# Mutations in a minibinder against a ToxN/AbiQ family toxin

The target was a type III toxin-antitoxin system toxin of the ToxN/AbiQ family, from Leptotrichiaceae.

Target sequence: MKKDNIKLYLLENQFYIDYQGCSEILNKENRPYVVFLLTLNNLTFAVPLRSNISHKYAIKTVGNKGIDFSKAVVINDRQKYISNKRVLIGSREYQIIMSQKWSITQKMANYIEKYKKALKNNSVPANKNLCNSSSLQYFHAELGIK

Starting binder, 67 residues: DKMKALLEKFSNMTESQAIALARSLKRKDGKGAIKALKQAMKDYDAAGDDDLYFNARNLIKLIEEVQ

Backbone model:
């Protein structure tokens, strides 16, 4: 297995500006989300930490917080979009995430495959809902879809 | 079901734990493990158990990669 670079970051304000028209992408431009970076298939993904996740495409951390795969984005320019600002999260949440770095990456890979499978059969309502609610809809070119 | 329990455990392992598991399976009977995992993939695909399907595929790949 190639080395995975799972680290916690903030997105630069420029990311939120460039993606503001993508309603399924989180757009908290005044309070950037904590994201963790992972590499899959030569792509860099930023996967946000969120509160109040109500769906199953996530890994819970503390309480009802978690890492939300359905809001993952592809970072095509790390220098442009990834901030060096200090990330502030609780130590328990940090510890949980760091103990699961590898498994988080594997589960993100599985989510991508679920998305691709659902897209191929999107006449089924559940599959259509998965695709329409996923941030991956904005990254088909990067994912090699179509 | 022993295969389901194995794959659920695998999906939550650290990298070092997952590598150790794959090495153990490879040393014991790597071809037999891959054959059983491929059969499980067929069964999970038919049942619509996507998570177990992908976990089985991932373990096969890891067995093939490790020494």
């Amino acid at each position: 297995m190639k080395k995975d670079n799972i680290k916690l970051y903030l997105l630069e304000n420029q990311f939120y500006i460039d993606y503001q028209g993508c309603s399924e992408i989180l757009n908290k431009e005044n309070r950037p989300y904590v994201v963790f970076l992972l590499t899959l298939n030569n792509l860099t993904f930023a996967v946000p930490l969120r509160s109040n996740i109500s769906h199953k495409y996530a890994i819970k951390t503390v309480g009802n917080k978690g890492i939300d795969f359905s809001k993952a984005v592809v970072i095509n320019d790390r220098q442009k979009y990834i901030s060096n600002k200090r990330v502030l999260i609780g130590s328990r949440e940090y510890q949980i995430i760091m103990s699961q770095k590898w498994s988080i990456t594997q589960k993100m890979a599985n989510y991508i495959e679920k998305y691709k499978k659902a897209l191929k059969n999107n006449s089924v309502p559940a599959n259509k809902n998965l695709c329409n609610s996923s941030s991956l809809q904005y990254f088909h070119a990067e994912l090699g879809i179509k | 079901d022993k295969m389901k329990a194995l794959l659920e455990k695998f999906s939550n392992m650290t990298e070092s734990q997952a590598i150790a598991l794959a090495r153990s399976l490879k040393r014991k009977d790597g071809k037999g493990a891959i054959k059983a995992l491929k059969q499980a993939m067929k069964d999970y695909d038919a049942a619509g158990d996507d998570d177990l399907y992908f976990n089985a595929r991932n373990l096969i790949k890891l067995i093939e990669e490790v020494q």

The starting binder lay along a helical stretch of the target that presents an aromatic side chain, W102, a polar N110 and several lysines. Binder F10, E15 and A18 packed on target W102, while binder N12 hydrogen-bonded to target K107. Binder helix 4 met target N110 through F54, N55 and N58, and the acidic binder residues D45, D50 and D51 paired with target K114 or K117.

All structures and effects described here were computed, and none was confirmed by experiment. Each mutant was made from, and compared with, the best design up to that point, called the parent.

## 1. D50Q and F54N

D50, in the loop before binder helix 4, formed a salt bridge with target K117. F54, within that helix, packed on target N110, E113 and K114.

Predicted affinity for the D50Q/F54N mutant fell sharply, and the parent was kept. The mutant had no reliable bound pose. Neutralizing D50 may have cost an attraction to this lysine-rich surface, although F54N could also have contributed.

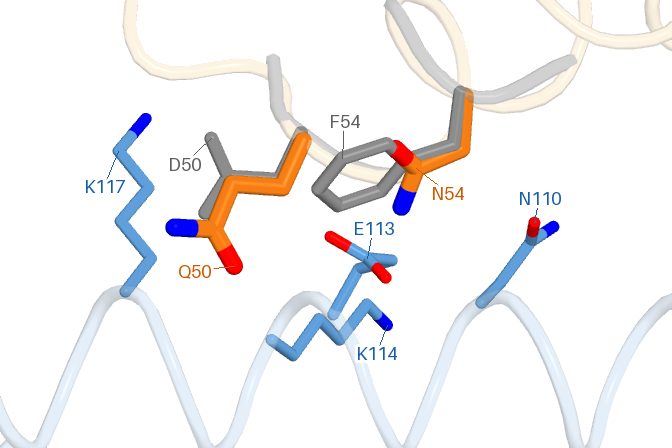
F54N and D50Q are laid onto the parent's pose near target N110, E113, K114 and K117, with old side chains in gray, new ones in orange and target residues in blue. In every panel, a dashed line is a polar contact in that particular model; a bond that most other predictions lack is treated as absent in the text.

## 2. K38E and A46K

K38 and A46 both sat in binder helix 3, and neither made a consistent contact with the target.

Modelled against the target, K38E/A46K showed a loss in affinity and was dropped. Its position on the target was uncertain. The contacts did not explain the loss.

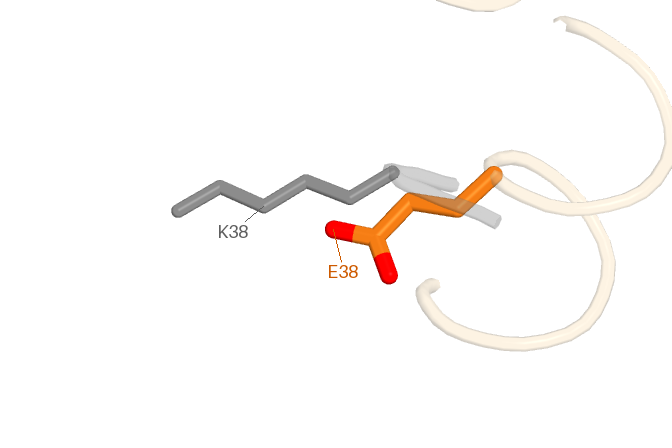
K38E is shown with no target residue close enough to be drawn.

## 3. S11E and D51E

S11, in binder helix 1, grazed target S103 and K107. D51, at the start of helix 4, formed a salt bridge with target K114.

Computed binding strength for S11E/D51E was lower than for the parent, which was retained. No dependable pose emerged. D51E preserved the charge and S11E added an acid near a lysine, so favorable charge alone was apparently not enough.

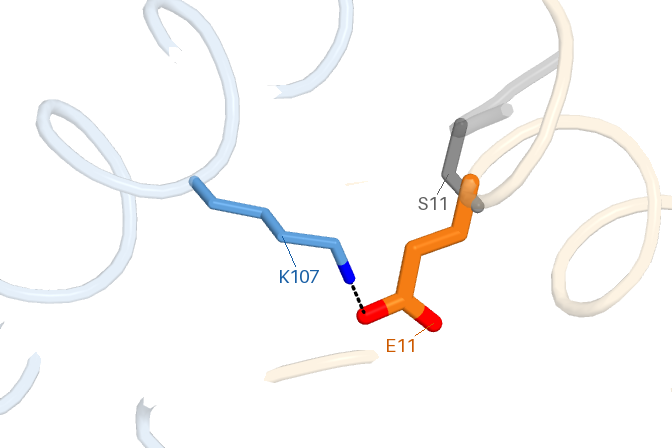
S11E is shown beside target K107.

## 4. E15D and F54P

E15, at the start of binder helix 2, packed on target W102. F54 lay against target N110, E113 and K114.

The E15D/F54P mutant was predicted to bind the target better, and it became the parent. D15 packed on target S99, Q100 and W102, made a backbone-to-backbone hydrogen bond with S99, and hydrogen-bonded to the backbone of K101, W102 and S103. P54 packed on target N110 alone.

The rest of the interface shifted as well. Binder S11 gained a backbone hydrogen bond to target K107, T14 packed on target S99, and D51 paired with target K56. Binder N12, A18 and D45 lost their contacts with target K107, W102 and K117, respectively.

The first turn of a helix exposes backbone NH groups, and a short carboxylate is well suited to capping them. D15 probably capped the target helix in this way, although its effect could not be separated from that of F54P.

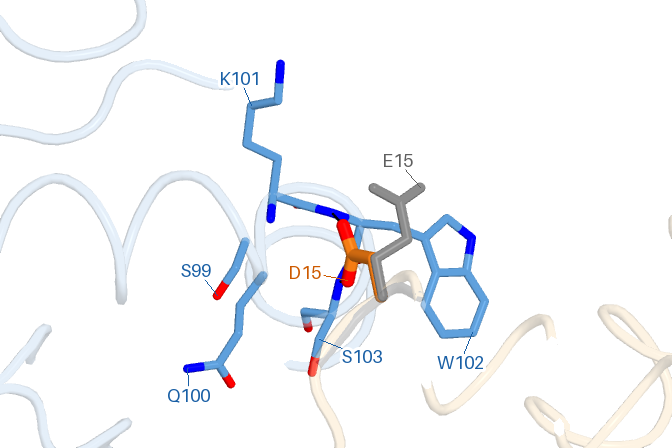
E15D is shown with target S99, Q100, K101, W102 and S103, with the old binder laid onto the new pose.

## 5. R57Q and E65I

Both positions lay in binder helix 4. R57 formed a salt bridge with target E113, whereas E65 had no regular partner on the target.

Predicted affinity for R57Q/E65I rose substantially, and this mutant became the parent, carrying E15D and F54P with it. Q57 only brushed target N110, and I65 only brushed target W102. Besides the bridge to E113, the binder lost the packing of F10 on target W102 and the bridge from D50 to target K117, with D50 now engaging target K114.

These light new contacts did not account for so large a gain. Removing a positive charge near the target's lysines may have helped, as may a nonpolar side chain near W102, but neither mutation was tested alone.

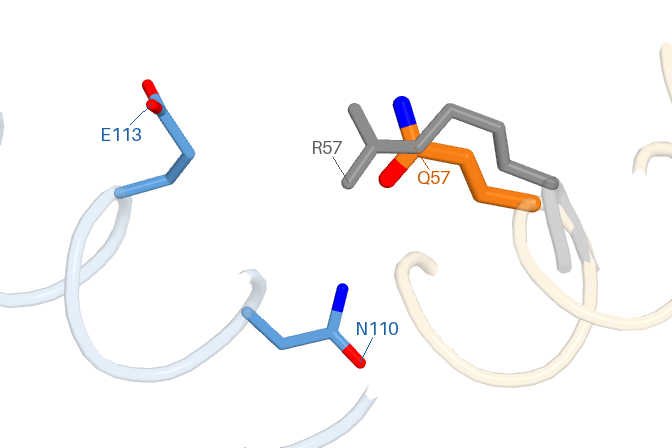
R57Q is shown with target N110 and E113.

## 6. S11R and K61L

Binder S11 made a backbone hydrogen bond to target K107. K61, in helix 4, hydrogen-bonded to target Q106.

Modelling of S11R/K61L gave a large loss in affinity, so the parent stood. The mutant could not be placed with confidence. A leucine side chain cannot hydrogen-bond to Q106, and arginine may have been repelled by K107.

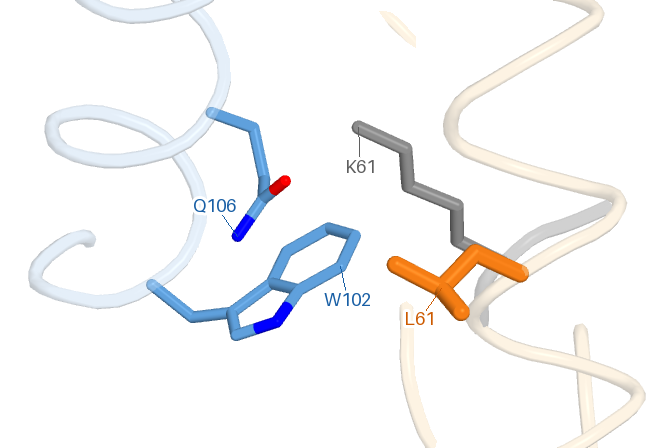
K61L is laid onto the parent's pose near target W102 and Q106.

## 7. M13F and L62Q

M13, in the loop between binder helices 1 and 2, lightly touched target Q100 and S103. L62, in helix 4, packed on target W102.

Predicted binding strength for M13F/L62Q was far below that of the parent, and both mutations were discarded. No well-defined complex was obtained. Glutamine was probably a poorer match than leucine for the tryptophan ring, and phenylalanine may have distorted the loop leading to D15.

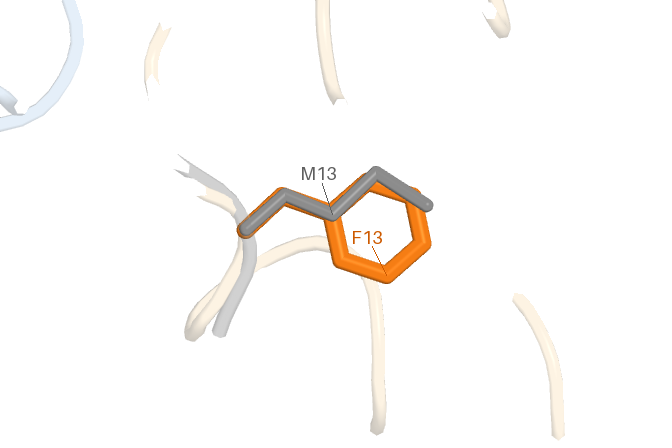
M13F is laid onto the parent's pose, with no target residue close enough to be drawn.

## 8. F10V and K61Y

F10, in binder helix 1, by now made only marginal contact with target W102. K61 supplied the hydrogen bond to target Q106.

The F10V/K61Y mutant was predicted to bind much more weakly and was set aside. Its pose was unresolved. Tyrosine can form hydrogen bonds, but its rigid ring may not have reached Q106 as a flexible lysine did. The smaller valine may also have loosened the binder's own packing.

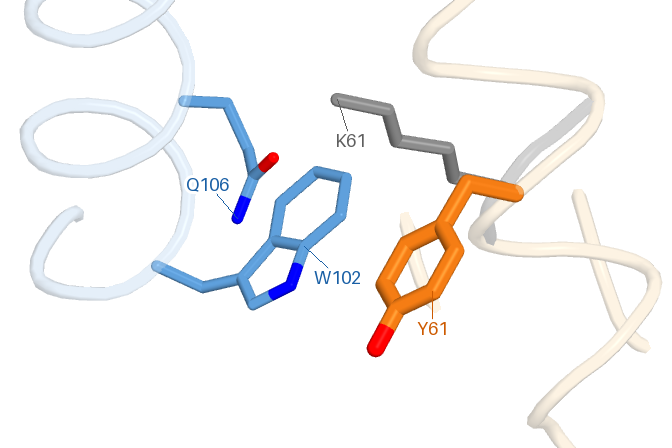
K61Y is laid onto the parent's pose near target W102 and Q106.

## 9. D15E and L62F

Binder D15 held the target segment from S99 to S103 through packing and hydrogen bonds, including one to the S103 side chain. L62 rested on target W102.

Predicted affinity for D15E/L62F dropped steeply, leaving the parent in place. No binding mode was predicted with confidence. Glutamate, the starting residue at position 15, is one methylene longer and may have overshot the backbone groups that aspartate reached. Phenylalanine may have crowded W102.

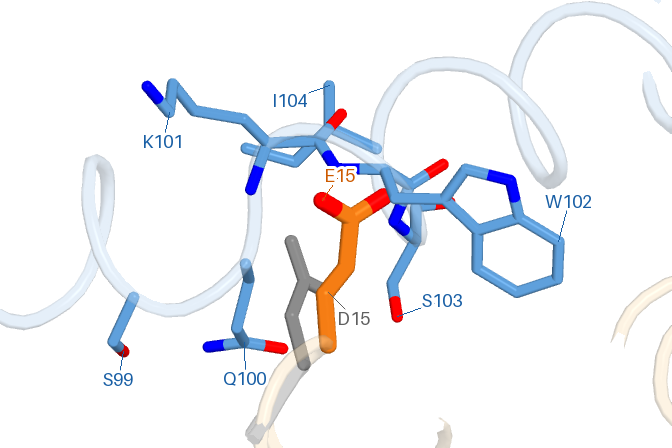
D15E is laid onto the parent's pose near target S99, Q100, K101, W102, S103 and I104.

## 10. D50P and Q57N

Binder D50 packed on target K114 and formed a salt bridge with it. Q57 sat at the edge of target N110.

Modelled against the target, D50P/Q57N showed a large loss in affinity and was not carried forward. It had no trustworthy pose. Proline removed the charge and restricted the loop's backbone. As with D50Q, the result was consistent with a need for an acid here, although Q57N may have shared the cost.

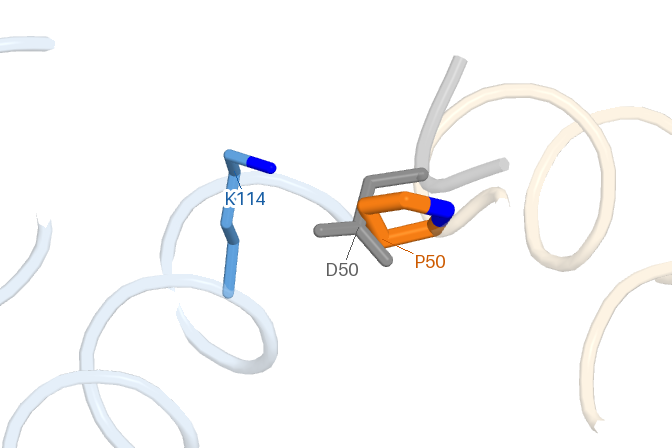
D50P is shown beside target K114.

## 11. D15Q and N58F

Binder D15 engaged target S99 through S103. N58, in helix 4, hydrogen-bonded to target N110.

Computed binding strength for D15Q/N58F was much lower than for the parent, which was kept. The placement of the mutant was unreliable. Glutamine is longer than aspartate and neutral, so it probably made a poorer helix cap, while phenylalanine offered N110 no side-chain hydrogen bond.

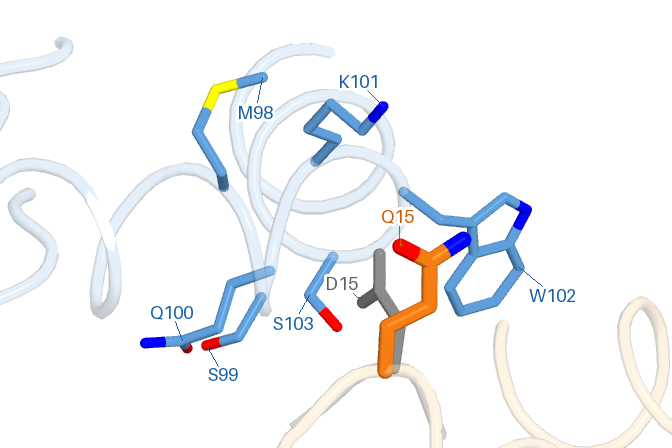
D15Q is laid onto the parent's pose near target M98, S99, Q100, K101, W102 and S103.

## 12. S11Q and K61N

Binder S11 and K61 made hydrogen bonds to target K107 and Q106, respectively, the former through backbone.

The S11Q/K61N mutant was predicted to bind far less well and was rejected. It adopted no clear pose. Both replacements were polar, but asparagine may have been too short to reach Q106, and glutamine too large for the space around serine.

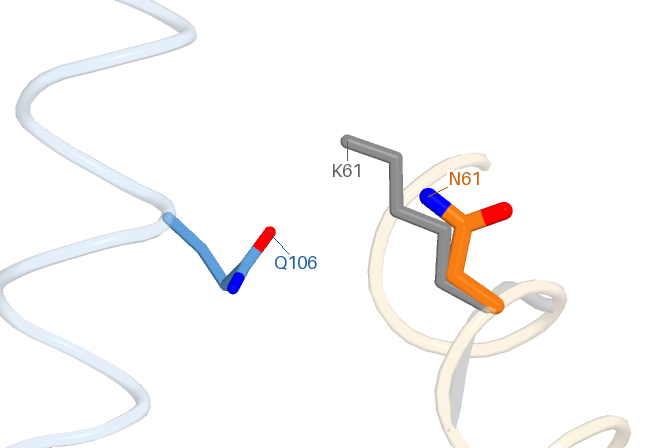
K61N is laid onto the parent's pose near target Q106.

## 13. S11Y and Q57N

Binder S11 had its backbone hydrogen bond to target K107, and Q57 made glancing contact with target N110.

Predicted affinity for S11Y/Q57N fell markedly, and the parent was unchanged. Y11 kept the backbone hydrogen bond and added packing on K107. However, N57 made no stable contact, and neighboring binder N58 lost its hydrogen bond to target N110. Either the bulky tyrosine or the shorter amide may have shifted helix 4, at a cost that the added packing did not offset.

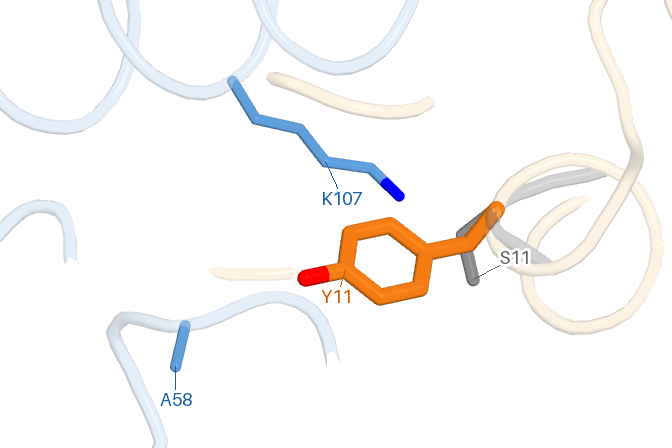
S11Y is shown with target A58 and K107.

## 14. D15E and S24E

Binder D15 sat against the start of the target helix, from S99 to S103. S24, farther along binder helix 2, made no persistent contact with the target.

Modelling of D15E/S24E indicated a large loss in affinity, and it was not adopted. The bound arrangement was uncertain. Because S24 lay outside the interface, lengthening the side chain at position 15 was the likelier cause, though S24E was not tested alone.

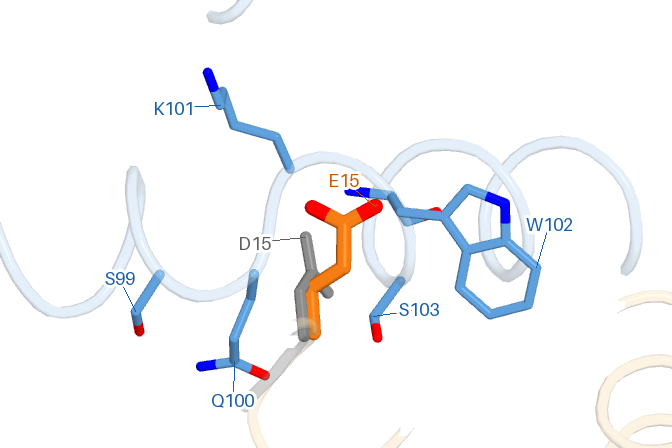
D15E is laid onto the parent's pose near target S99, Q100, K101, W102 and S103.

## 15. D15G and P54T

Binder D15 hydrogen-bonded to the target backbone around W102, and P54 packed on target N110.

Predicted binding strength for D15G/P54T was far lower than for the parent, which was retained. No convincing pose was found. Glycine could in principle keep the backbone bond to target S99, but it has no side chain to cap a helix. Threonine may also have changed how the start of binder helix 4 met N110.

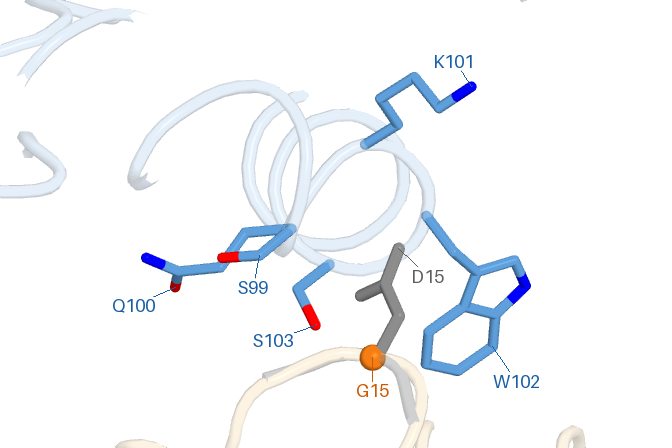
D15G is laid onto the parent's pose near target S99, Q100, K101, W102 and S103.

## 16. M13T and K61S

Binder M13 skimmed target Q100 and S103, while K61 hydrogen-bonded to target Q106.

The M13T/K61S mutant was predicted to bind much worse and was discarded. Its pose could not be established. Serine was probably too short to reach Q106, in keeping with the idea that position 61 needed a long, flexible hydrogen-bond donor. The branched threonine may also have disturbed the loop before D15.

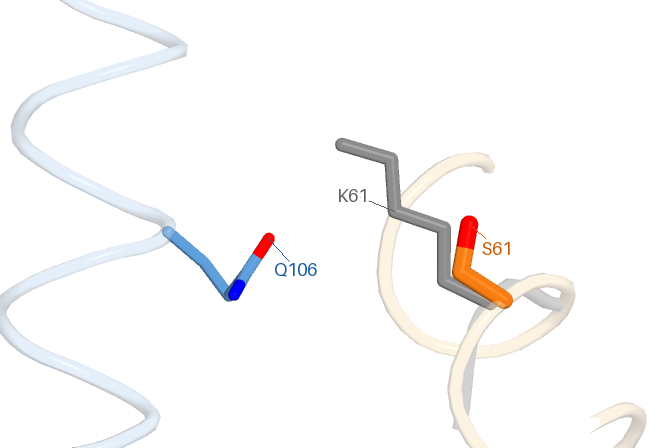
K61S is laid onto the parent's pose near target Q106.

## The resulting design

The best design was mutant 5, which carried E15D, F54P, R57Q and E65I. It had a confidently modelled interface and was predicted to bind far better than the starting binder.

Final sequence: DKMKALLEKFSNMTDSQAIALARSLKRKDGKGAIKALKQAMKDYDAAGDDDLYPNAQNLIKLIEIVQ

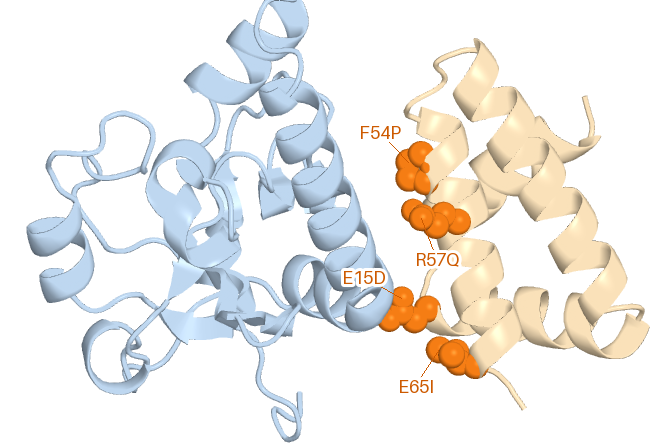
The whole final complex is shown with the target in pale blue, the binder in pale orange and the side chains that differ from the start as orange spheres.

## What the predictions favored at this site

Mutations were always made in pairs, so preferences at single positions remain inferences. The best supported was a short acid at binder position 15, capping the target helix at K101 to S103. Every mutant that replaced this aspartate, whether with glutamate, glutamine or glycine, lost much of its predicted affinity. Nearby, binder T14 packed on target S99, and a small serine at position 11 was favored beside target K107.

Along binder helix 4, the predictions favored a compact proline at 54 and a hydrogen-bonding amide at 58 against target N110, a long donor such as lysine at 61 for target Q106, and a medium-sized aliphatic side chain at 62 on target W102. Glutamine at 57 and isoleucine at 65 were favored together, despite their light contacts. Aspartates at binder positions 50 and 51 complemented target K114 and K56.

The predictions argued against removing the acid at 50, enlarging the side chain at 11, shortening the one at 57, or replacing K61, N58, L62 or the loop residue M13 with the alternatives tried. Overall, they favored side chains of the right length to satisfy the target's polar groups over added bulk or charge.